Q: How can a small helical protein grip a patch of alanines and other nonpolar side chains while also satisfying a rim of both acids and bases? That is the problem this site on a limpet (Patellogastropoda) globin poses for a 67-residue minibinder.

The target: MACAITGLTAAEKSLVAEAWKNISPKKKDYGVELFMSLFTAHPDALDHFKNFPSKNLDEIKNTADMRAHAAAVMYALDSLVDNLEDPECMVGLIRKIARNHKSRGIGKSRFEQLRGIFGNFLDTSLGGKSNATTKGAWDKFLHFTNNQIETMQA

The starting binder: YIDVINDFYKLAKRRYKEQKKKGNDKDAKKALKLAKALMKLMDDIDEDDIDDDDIRNALKAIALLLF

Folding the sequences together gives this model.
């Protein structure tokens, strides 16, 4: 039976949470990998990060600003995953994310770009524990999140 | 945890300076409040006044406002 708010089934919520258990102990490192994957696929996303010393990913990768942004996104995701069973709370957390990004001009299209590379990120971060059903559950979860962001920024 | 707290602190302080220069007092105050929360978190860790779960919860709350 799927959650009325998120559309995720109990099995899908479990797949999201179990995958996250393998990622969350190394949030900063995996967060940097996530952003490097995003910037590799979508270099214009760098335009939103004016404090990086250059657009050279090798130079950005080890900066304090990159580490801070990487950790911030991963702790924010941690908050959402912790609330898979409390979707009204999760929606409130998404609202905070949406408001913070609206002021910077970051809308659904950038979050969809992140969603689009997330499957490859899971392949890299989870290795052999990555599979189509896990990636599908995460994609569905991020789809819901991004639709909420769009609604809340409208 | 200490590395993340330091990284968040640097980001919050930079945001404070940028927003203050732009005259965005509301956003500058938010950034300063985050920087102060991070300093207090570091103090609590140094004094052994906080466990890992509380540190994680504090970082999650701060991250939602930094992200």
């Amino acid at each position: 039976m799927a959650c009325a708010i998120t559309g995720l089934t109990a099995a899908e919520k479990s797949l999201v949470a179990e995958a996250w258990k393998n990622i969350s102990p190394k949030k900063k490192d995996y967060g940097v990998e996530l952003f490097m994957s995003l910037f590799t696929a979508h270099p214009d996303a760098l335009d939103h990060f004016k404090n990086f010393p250059s657009k050279n990913l090798d130079e950005i990768k080890n900066t304090a600003d990159m580490r801070a942004h990487a950790a911030a996104v991963m702790y924010a995701l941690d908050s959402l995953v912790d609330n898979l069973e409390d979707p009204e709370c999760m929606v409130g957390l998404i609202r905070k994310i949406a408001r913070n990004h609206k002021s910077r001009g970051i809308g659904k299209s950038r979050f969809e770009q992140l969603r689009g590379i997330f499957g490859n990120f899971l392949d890299t971060s989870l290795g052999g524990k990555s599979n189509a059903t896990t990636k599908g559950a995460w994609d569905k979860f991020l789809h819901f999140t991004n639709n909420q962001i769009e609604t809340m920024q409208a | 945890y200490i590395d993340v707290i330091n990284d968040f602190y640097k980001l919050a302080k930079r945001r404070y300076k940028e927003q203050k220069k732009k005259g965005n007092d509301k956003d500058a105050k938010k950034a300063l409040k985050l920087a102060k929360a991070l300093m207090k978190l570091m103090d609590d860790i140094d004094e052994d006044d906080i466990d890992d779960d509380d540190i994680r919860n504090a970082l999650k709350a701060i991250a939602l406002l930094l992200f």

A: The binder presents helices 1 and 3 to the site. Each round mutates the reference, the best binder so far. All structures and outcomes are computed, with no experimental confirmation.

Q: Binder A63, in helix 3, rests against target A72 and Y75. Is A63->E a gain-of-affinity mutation?

A: No, predicted affinity falls sharply, and no reliable binding pose emerges. This snug, nonpolar spot probably cannot accommodate a larger, charged side chain.

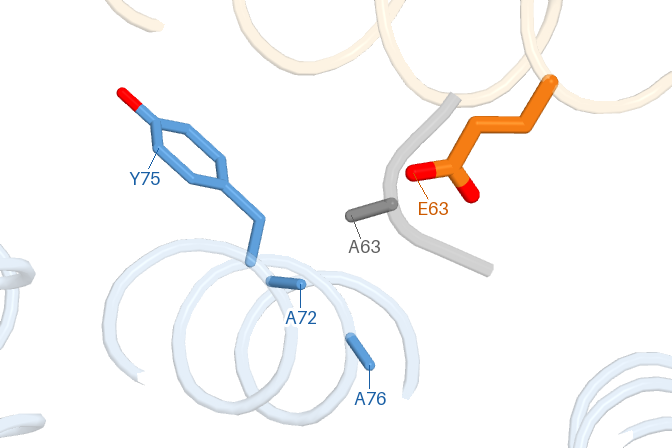
A63->E overlaid on the reference pose near target A72, Y75 and A76, with the old side chain gray, the new orange and target residues blue. In every panel, a dashed line is a polar contact in that particular model; some don't hold up in repeat predictions, and the text doesn't count them.

Q: Binder D7 pairs with target K28 and R67, and binder K60 with target D82. Binder L66 grazes the site, while F67 nestles among target A72, V73, A76, I97 and H101. What's the likely effect of D7->I, K60->Y, L66->D and F67->Q?

A: Likely a large loss in binding, with no dependable pose. Removing the aromatic anchor and salt bridges could explain it, though their effects cannot be separated.

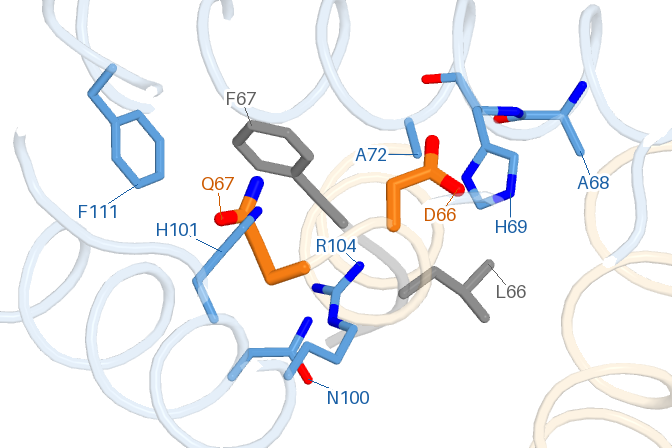
F67->Q and L66->D overlaid on the reference pose near target A72, N100, H101 and R104.

Q: In helix 1, binder R14 and E18 touch target N51, and the arginine pairs with target D65. Would you expect R14->Q and E18->N, with L66->Y and F67->N, to help engagement?

A: No, they should hinder it severely, and the binder's placement becomes uncertain. A polar replacement for F67 is again one suspect among several.

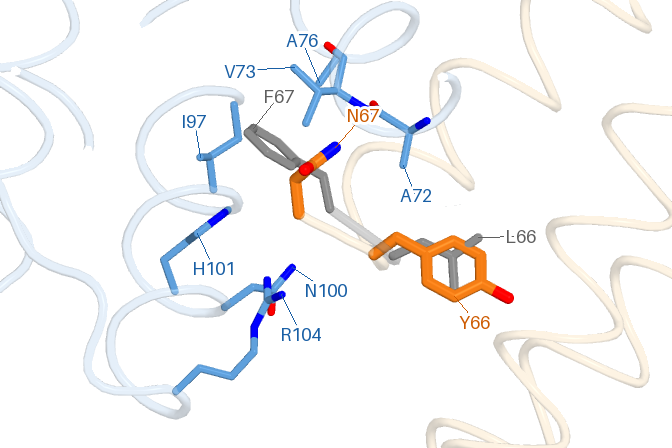
F67->N and L66->Y near target A72, V73, I97 and H101.

Q: Binder F8, in helix 1, covers target A68, A71 and A72. Does F8->I compromise binding relative to the reference?

A: Yes, predicted binding suffers greatly, leaving no trustworthy pose. Isoleucine is still nonpolar, so shape may be the trouble: it branches right beside the backbone.

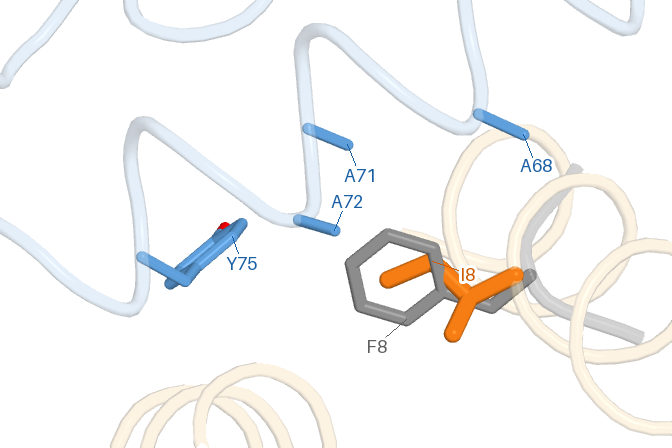
F8->I near target A68, A71, A72 and Y75.

Q: Besides its salt bridge, binder K60 lies against target D78 and S79. Binder L65's backbone hydrogen-bonds to target N100. Is binding preserved with K60->Y and L65->M?

A: Yes, essentially preserved in the prediction, so the reference stays. The tyrosine meets target Y75, D78 and S79 and hydrogen-bonds to D78, perhaps offsetting lost salt bridges. The methionine only brushes target N100.

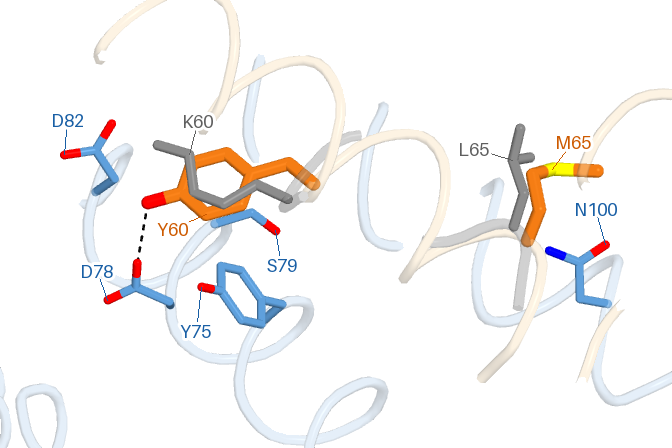
K60->Y and L65->M near target Y75, D78, S79 and N100.

Q: True or false: L65->D alone, at that backbone contact with target N100, would boost affinity.

A: False; predicted affinity stays level, and the mutation is dropped. The aspartate skims target K96 and N100, while another backbone bond to N100 shifts from binder F67 to L64. The leucine side chain seems dispensable.

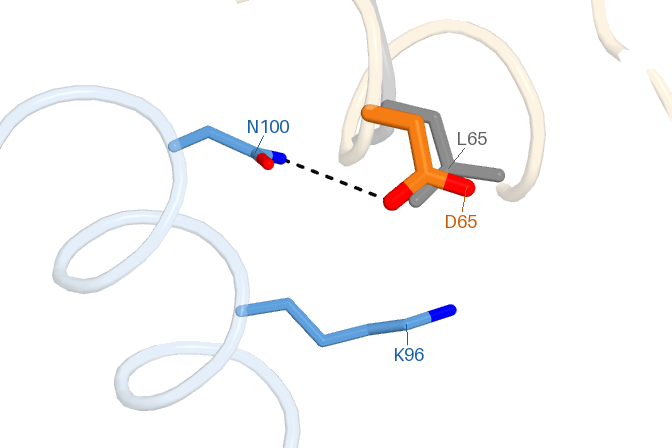
L65->D near target K96 and N100.

Q: In helix 1, binder D3 grazes target K28, and binder K10 sits near the similarly charged target R67. Do D3->L and K10->Y, joined by R14->Q and A63->T, gain affinity?

A: No, predicted affinity drops steeply, without a credible pose. Threonine may crowd target A72 and Y75, although any of the four mutations could contribute.

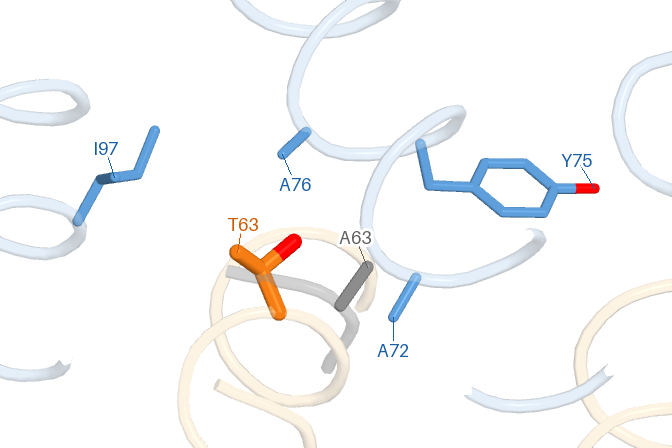
A63->T near target A72, Y75, A76 and I97.

Q: Binder R14 touches target N51 and D65. What's the likely effect of R14->K?

A: Likely no real change, so arginine stays. Lysine loses the contact with target N51 but keeps the salt bridge to target D65, apparently an adequate substitute.

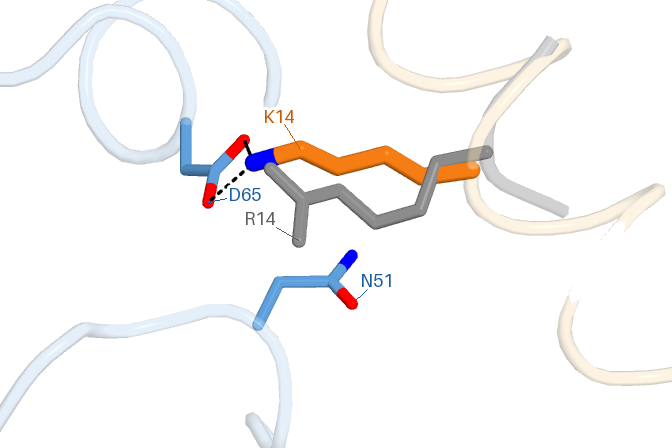
R14->K near target N51 and D65.

Q: Binder V4 and A63 both lean on target Y75, and binder K60 pairs with target D82. Would you expect V4->F, K60->I and A63->H to help engagement?

A: No, they should hinder it greatly, and no convincing pose remains. Histidine may be too bulky for position 63, but the larger residue at 4 and the lost charge could also matter.

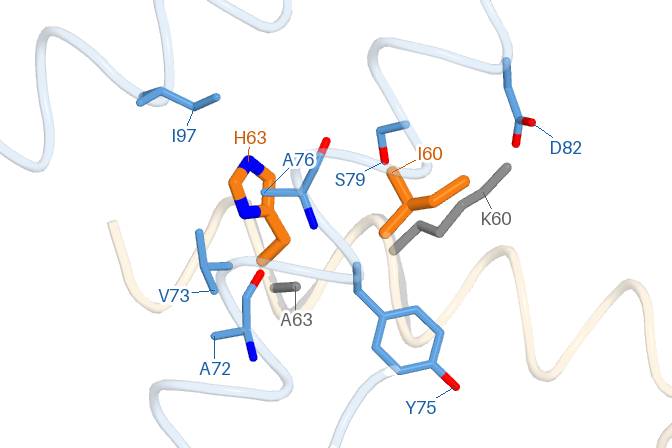
K60->I and A63->H overlaid on the reference pose near target A72, Y75, S79 and D82.

Q: Binder F8 covers the target's alanines, while binder K10 and K60 face target R67 and D82, respectively. Do F8->L, K10->Y and K60->Q compromise binding?

A: No, they are a predicted improvement, and this becomes the reference. Leucine still touches target A71 and A72. Tyrosine lies against target A64 and hydrogen-bonds to target D65, and glutamine hydrogen-bonds to target D78 and D82. Trading repulsion for a hydrogen bond at position 10 plausibly helps, but no mutation is isolated. Leucine branches farther out than isoleucine, which may explain why it is tolerated.

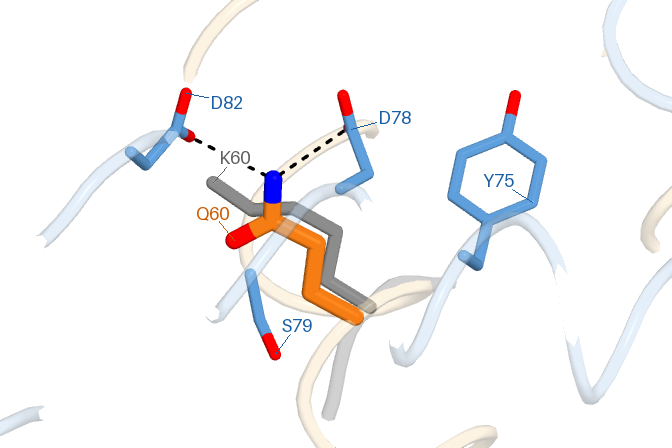
K60->Q near target Y75, D78, S79 and D82.

Q: Binder R14 now hydrogen-bonds to target N51, binder L65's backbone holds target N100, and binder F67 fills its nonpolar pocket. Is binding preserved with R14->K, L65->N and F67->W?

A: Yes, modelled binding is about equal, and the reference stands. Lysine pairs with target D65, asparagine keeps the backbone bond, and tryptophan additionally reaches target L77. The pocket seems to accept a larger aromatic ring without evident benefit.

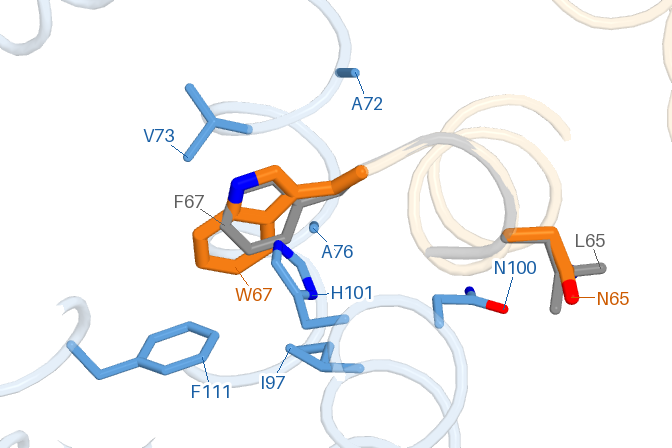
F67->W and L65->N near target V73, I97, N100 and F111.

Q: Binder Y10 touches target A64 and D65, binder L11 touches target A68, and binder R15 sits near target R104. True or false: Y10->L, L11->I and R15->S, with A63->R, would boost affinity.

A: False; predicted affinity plunges, and the pose is unresolved. Arginine probably cannot fit where A63 does, though the helix 1 mutations may share the blame.

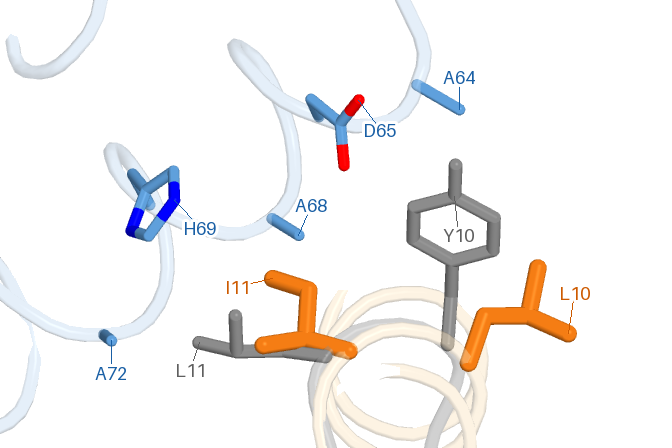
Y10->L and L11->I overlaid on the reference pose near target A64, D65 and A68.

Q: Binder K30, in helix 2, and N57 and A58, in helix 3, make no lasting target contact. Binder L65 has its backbone bond to target N100. Do K30->Q, N57->K, A58->K and L65->D gain affinity?

A: Yes, predicted affinity improves, and all four are carried forward. Binder D65 forms a salt bridge with target K96, while the others stay off the interface. That bridge may help, but L65->D alone is neutral in an earlier round, so the gain seems to involve its companions or the changed reference.

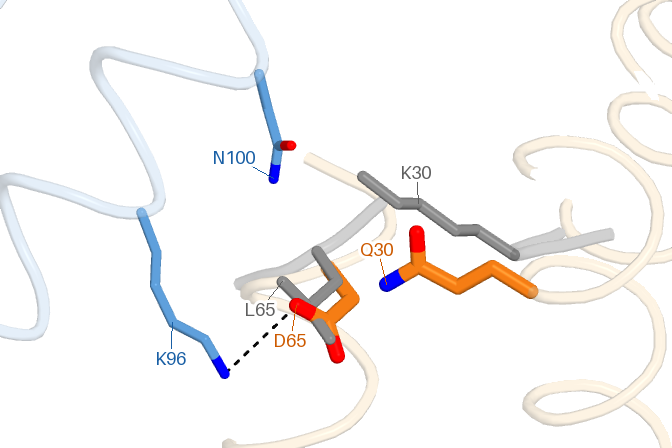
L65->D and K30->Q, shown with target K96 and N100.

Q: Binder Y1, at the chain's tip, only brushes target Y75. What's the likely effect of Y1->F?

A: Likely a gain in binding, and it joins the reference. Phenylalanine lacks the hydroxyl but touches target Y75 just as lightly, so the contacts don't explain the gain.

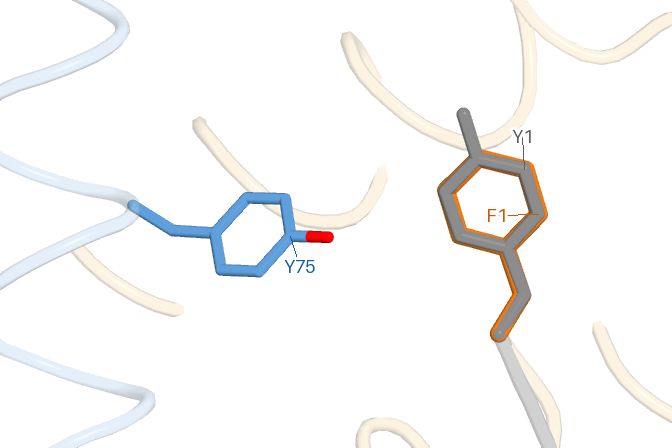
Y1->F near target Y75.

Q: Binder R14 currently hydrogen-bonds to target N51 and pairs with target D65, while binder Q19, in helix 1, has no stable contact. Would you expect R14->L and Q19->D to help engagement?

A: Yes, they should help, and both are kept. Leucine rests against target N51, and the aspartate stays off the interface. Elsewhere, binder L64 gains contact with target S79, and binder D65's backbone bonds to target N100. The binder may settle a little differently, and position 14 apparently needs no charge.

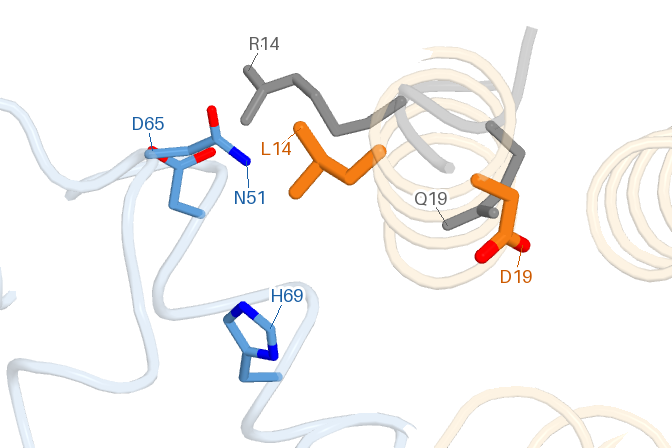
R14->L and Q19->D, shown with target N51, D65 and H69.

Q: Binder D3 grazes target K28, and binder L38, in helix 2, has no persistent target contact. Do D3->E and L38->A compromise binding?

A: Yes, predicted binding weakens, so neither is kept. Glutamate does gain a salt bridge to target K28, but trimming L38 may loosen the binder's own fold enough to outweigh it.

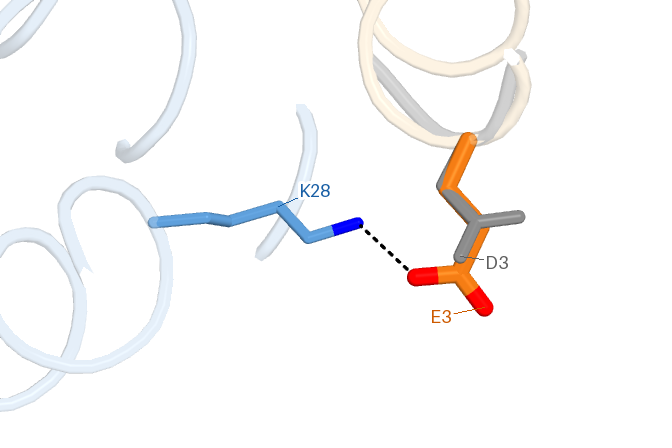
D3->E near target K28.

Q: Which design is best overall?

A: The one carrying Y1->F, F8->L, K10->Y, R14->L, Q19->D, K30->Q, N57->K, A58->K, K60->Q and L65->D. Its interface is confidently modelled, and its predicted binding is far better than the starting binder's.

Its sequence: FIDVINDLYYLAKLRYKEDKKKGNDKDAKQALKLAKALMKLMDDIDEDDIDDDDIRKKLQAIALDLF

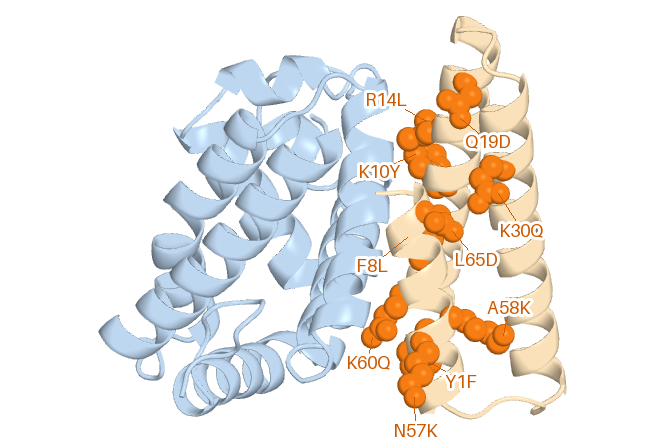
The whole final complex, with the target pale blue, the binder pale orange and side chains that differ from the start as orange spheres.

Q: What does this target want from a binder?

A: The predictions favor a closely fitted nonpolar center. Binder L8 and L11 cover the target's alanines, binder V4, L59 and a small A63 meet target Y75, and binder L64 and an aromatic residue at 67 sit against target A76 and I97.

At the rim, they favor complementary polar groups: binder D7 for target R67, binder Y10 for target D65, binder R56 and Q60 for target D78 and D82, and binder D65 for target K96. Binder positions 14, 60 and 65 accept varied chemistry.

They disfavor glutamate at 63 and isoleucine at 8. Less certainly, since the evidence comes from combined mutations, they also argue against other enlargements of A63, polar amides at 67 and trimming binder L38.